Tuning a helical minibinder against the thioesterase FadM

The target was FadM, a long-chain acyl-CoA thioesterase from Planctomycetota. The site was a largely hydrophobic patch of strands, bordered by loops and helices, and the binder was a 65-residue miniprotein. All structures and binding effects described here were inferred by computation, and none was measured.

Target sequence: MNAGADRDDRKLPLGQLATSELLKGFPVVIDWPVQWGDQDALGHVNNTVYFRWCESARVAYLQRLGLAAWLNPTVLGPILAQIECNYKRQLHFPDSVLIGTRITRLGKTSLSMEHAIVSNAQNAIVAESSSVIVVFNYQTQRPALIPNEVRTAIEGLEGRMLADN

Starting binder: MEEQLKMRKVLVKFLKEELPEEEYQKYKGKGKKMVEAMAKGDEEEAMKYYLEIAERAVEVAIALD

A model of the two together, with the target as the first chain:
């Protein structure tokens, strides 16, 4: 009988369950450590770190859609702009974050994406971000329609219809 | 930043095709400033210029939608 067995078959602590509930409605969630070096001279996590976390979360979303090829596009791939980021609480080492990602709108060639970043230590949302992604054909150098299979995959992952947004 | 450097070329070329010449030159200039910032190791400044270009490109692309 192994004295450390409860670490291996880990039951979620109550705080982790509560933190996970803050990301209800986000079909893709990743976790990421806050590193000591992520902090700036003011003693809290630099805003550029939040951008990189959202980038990682967006990659995870694309991978869940089977769109890993879009990370190095030859024909279709994304153009991204970050439209808004709302920083609600400061972060400090030591901590870890959960980053939830969801799609909230599907247009003809564009979609809207949201991120929520949760501090495990604070049990709270510390930042929210929104962005627009345009599907782009790198051969023609013009926007392209979101492929129907991608629309279907997104709606399947989100568990709802998003068409005509 | 290497991905953003490649992408900024694509975005500026797209804007050249869609914007009036005067406005295009503004974004061509921002692309040049991004490259200059990276040469100095200033990733924060480079990201700022990249995002200005990307936001305009997305605005234009949505308007074509």
């Amino acid at each position: 009988m192994n004295a450390g067995a409860d670490r291996d078959d880990r039951k979620l602590p109550l705080g982790q369950l509560a933190t996970s509930e803050l990301l209800k409605g986000f079909p893709v969630v990743i976790d990421w450590p806050v590193q000591w070096g992520d902090q700036d001279a003011l003693g809290h996590v630099n805003n550029t770190v939040y951008f990189r976390w959202c980038e990682s979360a967006r990659v995870a979303y694309l991978q869940r859609l089977g769109l890993a090829a879009w990370l190095n596009p030859t024909v279709l791939g994304p153009i991204l702009a970050q439209i808004e980021c709302n920083y609600k609480r400061q972060l400090h080492f030591p901590d870890s974050v959960l980053i939830g990602t969801r799609i909230t709108r599907l247009g003809k060639t564009s979609l809207s994406m949201e991120h929520a970043i949760v501090s495990n230590a604070q049990n709270a949302i510390v930042a929210e971000s929104s962005s627009v992604i345009v599907v782009f054909n790198y051969q023609t150098q013009r926007p392209a329609l979101i492929p129907n299979e991608v629309r279907t995959a997104i709606e399947g992952l989100e568990g709802r219809m998003l068409a005509d947004n | 930043m290497e991905e953003q450097l490649k992408m900024r070329k694509v975005l500026v070329k797209f804007l050249k095709e869609e914007l009036p010449e005067e406005e295009y030159q503004k974004y061509k200039g921002k692309g040049k400033k991004m490259v200059e910032a990276m040469a100095k190791g200033d990733e924060e400044e480079a990201m700022k210029y990249y995002l200005e270009i990307a936001e305009r490109a997305v605005e234009v692309a949505i308007a074509l939608d």

At the start, binder helix 1 laid M7, V10, L11 and F14 across target I79, F136, Y138 and P143, while binder E18 formed a salt bridge with target R142. Helix 3 set V58 and A61 over the patch around target V134, and binder D65 hydrogen-bonded to target T109. Every mutation below was made in the binder, on the running best.

1. V10Y with A61I left computed binding about the same. The tyrosine kept valine's contacts with target F136 and Y138 and reached I79, while the isoleucine met target V134 and P143, as alanine had. Binder Q4 lost its hydrogen bond to target E55. The added bulk brought no net gain, and the starting design remained the running best.

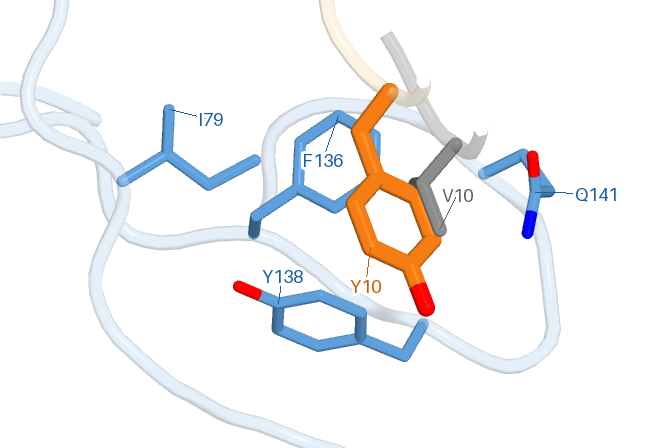
V10Y is shown with the old side chain in gray, the new one in orange, and target I79, F136, Y138 and Q141 in blue. In every panel, a dashed line is a polar contact in that particular model; only those that persist from model to model count as bonds in the text.

2. With M47L and A54M, computed binding held roughly steady. Leucine retained target F51 and added T48, and methionine settled against target L80 and A81, which alanine had only grazed. Binder V10 lost touch with target F136, possibly offsetting those gains. Neither mutation was kept.

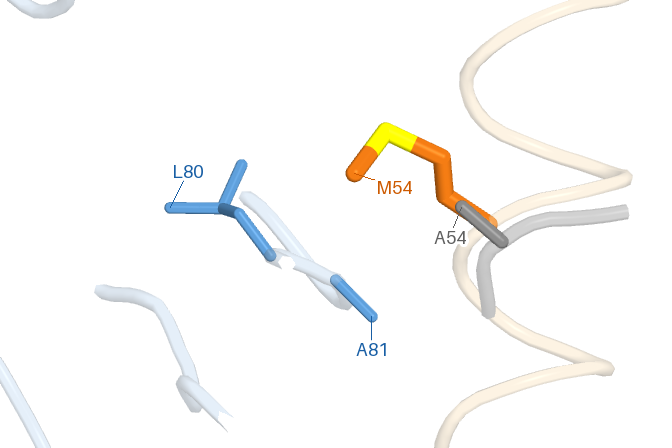
A54M is shown beside target L80 and A81.

3. L11I plus D65Q made no real difference to computed binding, and the pair was set aside. Isoleucine rested on target I79 just as leucine had. Glutamine preserved aspartate's hydrogen bonds to target T109 and added one to the K108 backbone, so both replacements appeared to do much the same job as the originals.

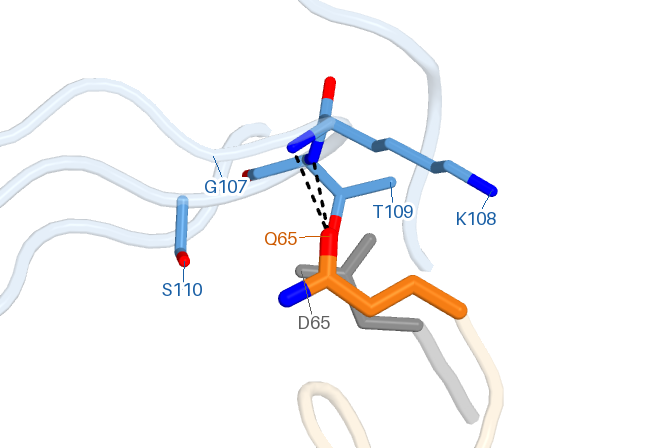
D65Q is shown with target G107, K108, T109 and S110.

4. F14E and L51M sent computed binding down. The candidate could not be placed reliably on the target, leaving only the old contacts to reason from. Binder F14 had lain against target F136 and P143, whereas binder L51 had merely brushed target F51 and Q82. Putting a carboxylate on a hydrophobic patch seemed the likelier cost.

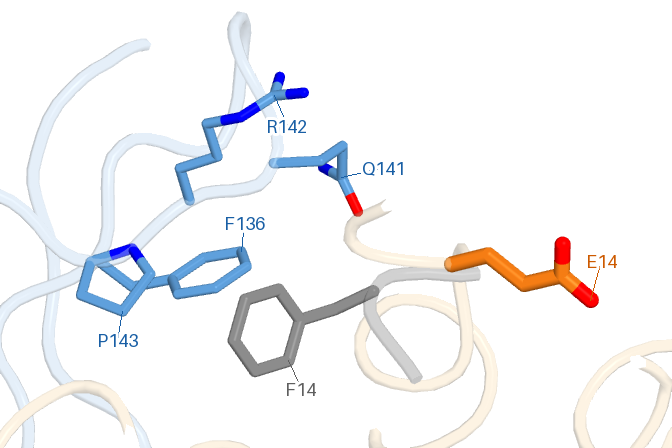
F14E is shown with target F136, Q141, R142 and P143.

5. For V10H with D65T, computed binding went down, and no dependable complex emerged. Histidine put a polar ring where valine had met target F136 and Y138, and threonine may have been unable to reproduce aspartate's hydrogen bonds to target T109. Either could have been responsible.

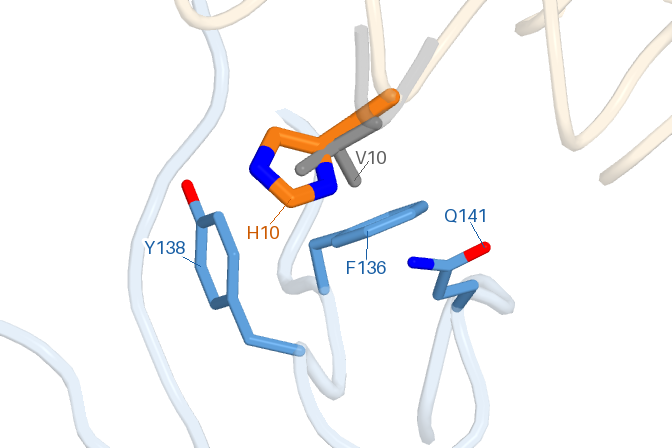
V10H is shown near target F136, Y138 and Q141.

6. E3Q and V10M drove computed binding sharply up. Binder E3 had sat close to the like-charged target E55; glutamine removed that charge and hydrogen-bonded to the backbone of target L71. Methionine, longer and more flexible than valine, kept target F136 and Y138 while reaching I79 and Q141. Binder L11 also gained target F136, and binder I62 gained target S110, although the bond from binder Q4 to target E55 disappeared. Less repulsion and fuller packing plausibly both helped, and this became the running best.

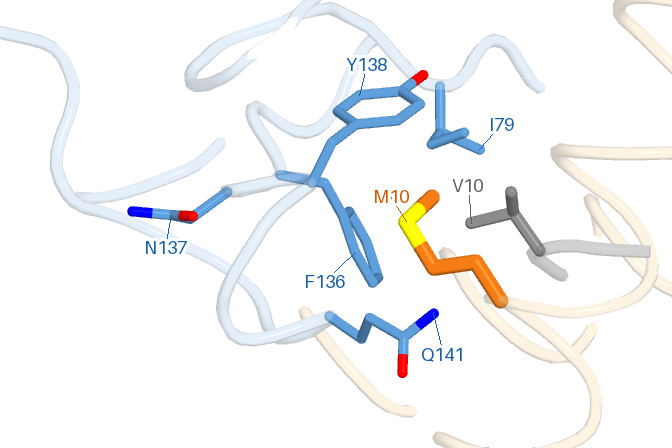
V10M is shown among target I79, F136, N137, Y138 and Q141.

7. After L11M and E18L, computed binding dropped steeply, with no trustworthy binding geometry. Leucine could not replace the salt bridge from binder E18 to target R142, and methionine may have fitted target I79 and F136 less snugly than binder L11 had.

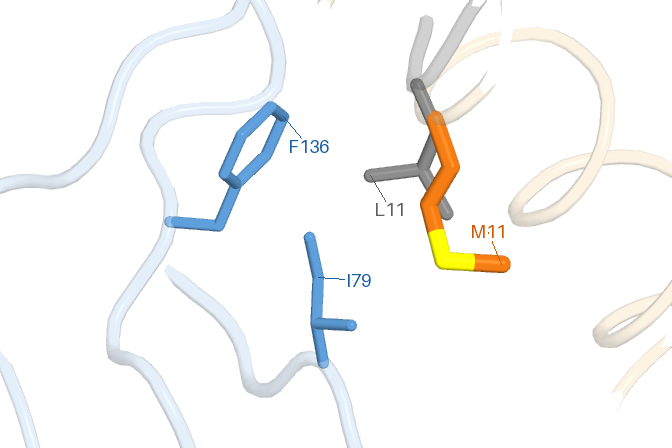
L11M is shown beside target I79 and F136.

8. A54L together with E55K took computed binding far down. Leucine only skimmed target I79 and L80, and lysine made no lasting contact where glutamate had grazed target A81. Binder M10 and L11 both lost target I79, and L11 also lost target F136. Extra bulk at position 54 may have pushed helix 1 off that patch. New contacts elsewhere, including a salt bridge from binder D65 to target R105, did not compensate.

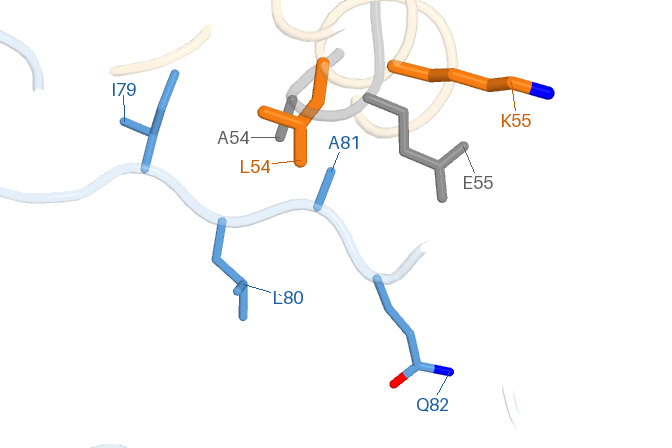
A54L and E55K are shown with target I79, L80, A81 and Q82.

9. The candidate carrying M7F and M10L showed a large fall in computed binding, and its placement was uncertain. Both methionines had touched target I79 and Y138, with M10 extending to target F136 and Q141. A rigid ring and a branched chain were still hydrophobic, so shape was the more plausible problem.

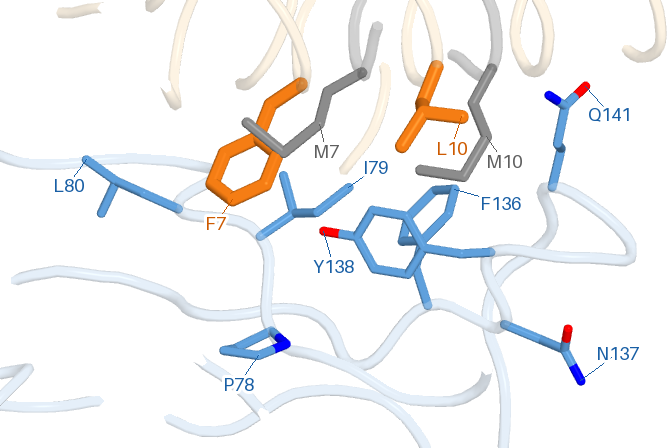
M7F and M10L are shown with target residues including I79, F136, Y138 and Q141.

10. Q3E and A61L lowered computed binding greatly, leaving no reliable model of the complex. Glutamate restored the charge that had sat near target E55, replacing a glutamine bonded to the target L71 backbone. Leucine may also have crowded target V134 and P143, where alanine had fitted, although isoleucine's tolerance in candidate 1 argued against size alone.

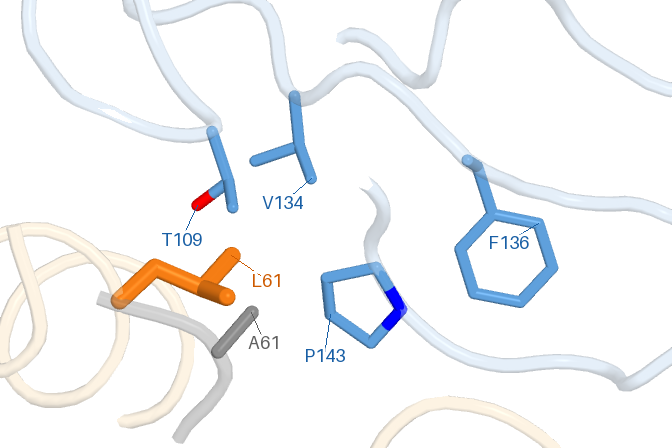
A61L is shown with target T109, V134, F136 and P143.

11. With M10I and V58I, computed binding went down a long way. Binder I10 kept target Y138 and Q141 but lost methionine's contacts with I79 and F136. Binder I58 added target I79 and L80 to valine's A81, V132 and V134. The shorter reach at position 10 offered one explanation, though the larger residue at 58 could also have hurt despite touching more.

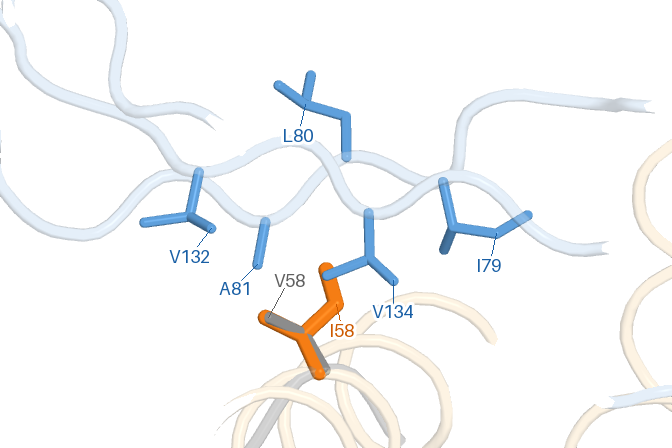
V58I is shown against target I79, L80, A81, V132 and V134.

12. A54I paired with A61N cut computed binding heavily, and the binder found no convincing placement. Binder A54 had lain at the edge of target I79, L80 and A81, and A61 against target V134 and P143. A branched side chain may have fitted the first spot poorly, while an amide at the second risked burying unsatisfied polar groups.

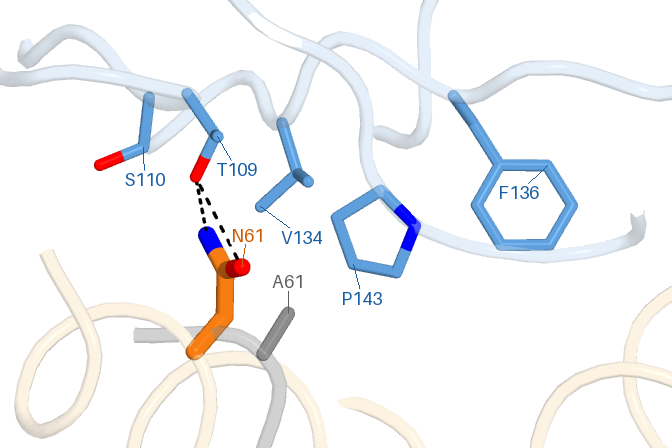
A61N is shown with target T109, S110, V134, F136 and P143.

13. M7N and E55K moved computed binding up. Asparagine kept methionine's contacts with target I79 and Y138 and added a hydrogen bond to Y138. Lysine, with its long aliphatic stem, leaned on target A81, which glutamate had hardly reached, and binder Q3 gained target P73. This became the running best. Neither mutation was tested alone, but the presence of E55K here made A54L the stronger suspect in candidate 8.

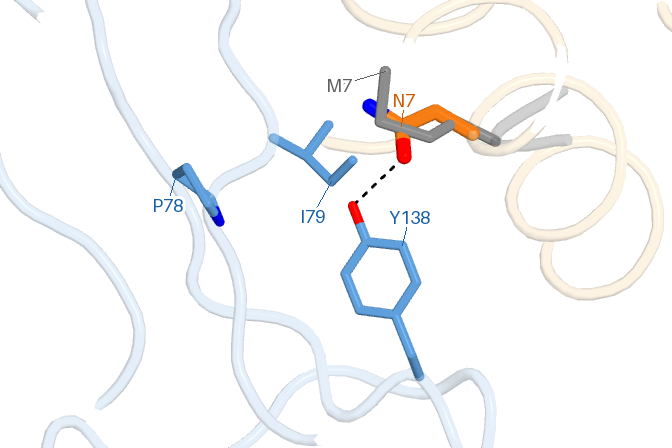
M7N is shown beside target P78, I79 and Y138.

14. F14L with E18D brought computed binding down sharply. Phenylalanine had covered target F136, R142 and P143, whereas leucine reached only P143. Aspartate kept the charge but lost the salt bridge to target R142, probably because it was a methylene shorter. Binder Q3, N7 and L11 also lost packing, suggesting that these conservative swaps loosened much of helix 1.

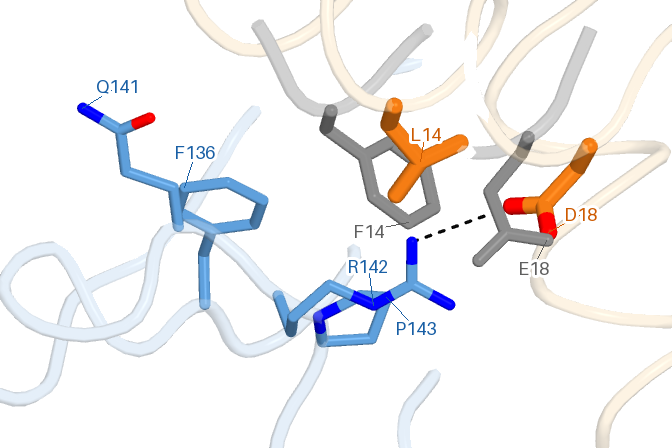
F14L and E18D are shown with target F136, Q141, R142 and P143.

15. When L11F and K55Y were combined, computed binding fell far below the running best. There was no dependable structure to inspect. Leucine had nestled against target I79 and F136, and lysine against target A81, so either aromatic ring might have disturbed the fit over the strands.

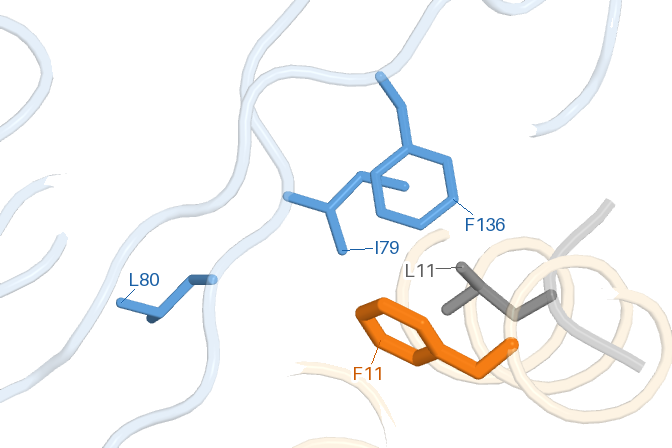
L11F is shown near target I79, L80 and F136.

16. E18N and D65Q produced a steep decline in computed binding, with the bound arrangement unresolved. Asparagine removed the charge that paired with target R142, while glutamine replaced the aspartate bonded to target T109. Since D65Q had been tolerated in candidate 3, albeit in a different background, the lost salt bridge was the likelier cause.

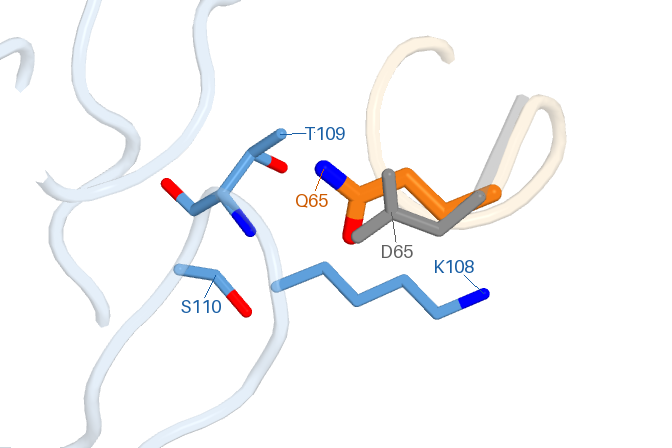
D65Q is overlaid on the earlier design's pose, beside target K108, T109 and S110.

17. Under E44N and V58A, computed binding went down. Asparagine gave up glutamate's contact with target T48. Valine had spanned target I79, A81, V132 and V134, but alanine held only A81, and binder A61 lost target V134 too. Thinner hydrophobic packing probably outweighed a new backbone hydrogen bond between binder K55 and target A81.

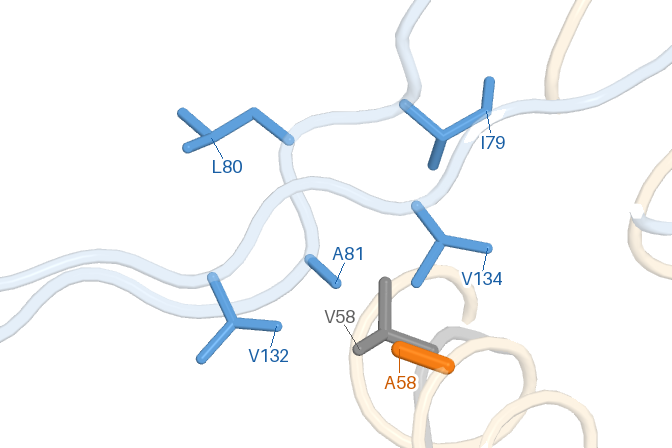
V58A is shown with target I79, L80, A81, V132 and V134.

18. Y50L plus A61P pulled computed binding far down and gave no credible placement. Binder Y50 had only brushed target I79, while A61 had sat on target V134 and P143. Proline lacks the backbone NH that a helix relies on and may have distorted helix 3, although an effect of losing the tyrosine could not be excluded.

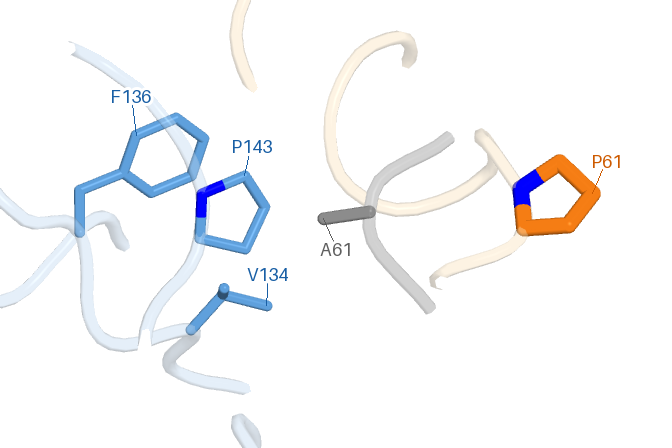
A61P is superimposed on the earlier design's pose, with target V134, F136 and P143.

19. L11Y and V58I led to a large drop in computed binding. Tyrosine kept target I79 but traded F136 for a hydrogen bond to the L80 backbone, and isoleucine added target L80 to valine's contacts. The binder shifted, bringing its Q4 to target F51 and E55 and its E43 to target R52. Meanwhile binder N7 lost target I79 and its hydrogen bond to Y138, and binder Q3 left target P73. The larger side chains seemed to gain contacts at the expense of the existing fit.

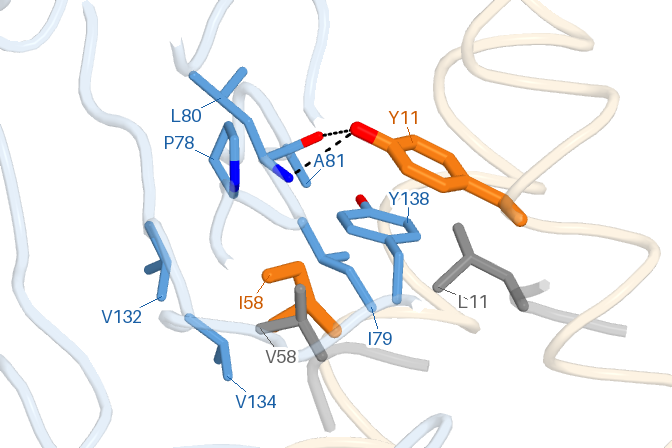
L11Y and V58I are shown with target residues including I79, L80, A81, V134 and Y138.

The best design overall was candidate 13, which carried E3Q, M7N, V10M and E55K. Its computed binding was far above that of the start, and its interface was predicted with confidence.

Final binder: MEQQLKNRKMLVKFLKEELPEEEYQKYKGKGKKMVEAMAKGDEEEAMKYYLEIAKRAVEVAIALD

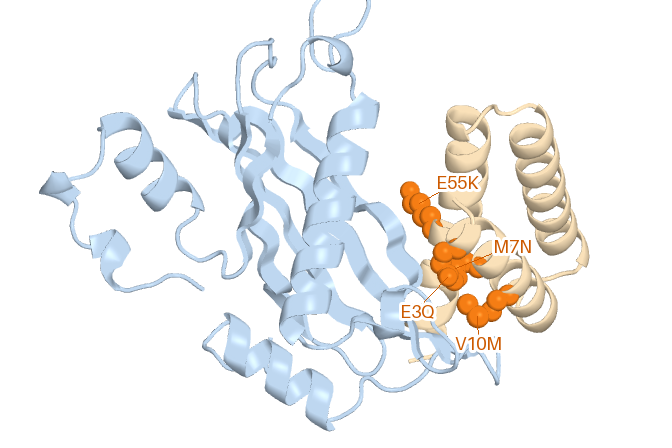
The whole final complex is shown with the target in pale blue, the binder in pale orange, and side chains that differ from the start as orange spheres.

Taken together, the predictions favored a closely fitted hydrophobic center with polar contacts around it, although paired mutations left each individual preference an inference. On binder helix 1, that meant a flexible methionine at 10 and leucine at 11 over target I79 and F136, with phenylalanine at 14 across target F136, R142 and P143. On helix 3, it meant valine at 58 over target I79, A81, V132 and V134, with alanine at 54 and 61, where no candidate with a larger residue improved computed binding.

Around that center, the favored binder had a neutral glutamine at 3, an asparagine at 7 bonded to target Y138, and a lysine at 55 against target A81. Glutamate at 18 joined binder E17 in pairing with target R142, and position 65 supplied a hydrogen-bonding partner for target T109.

The predictions argued against negative charge near target E55, shortening or neutralizing binder E18, and putting polar residues at binder 14 or 61 or proline at 61. They also disfavored candidates with aromatic rings at 7 or 11, or with either a smaller or a larger residue at 58. Extra contacts were a poor guide whenever helix 1 lost part of its hold on target I79, F136 and Y138.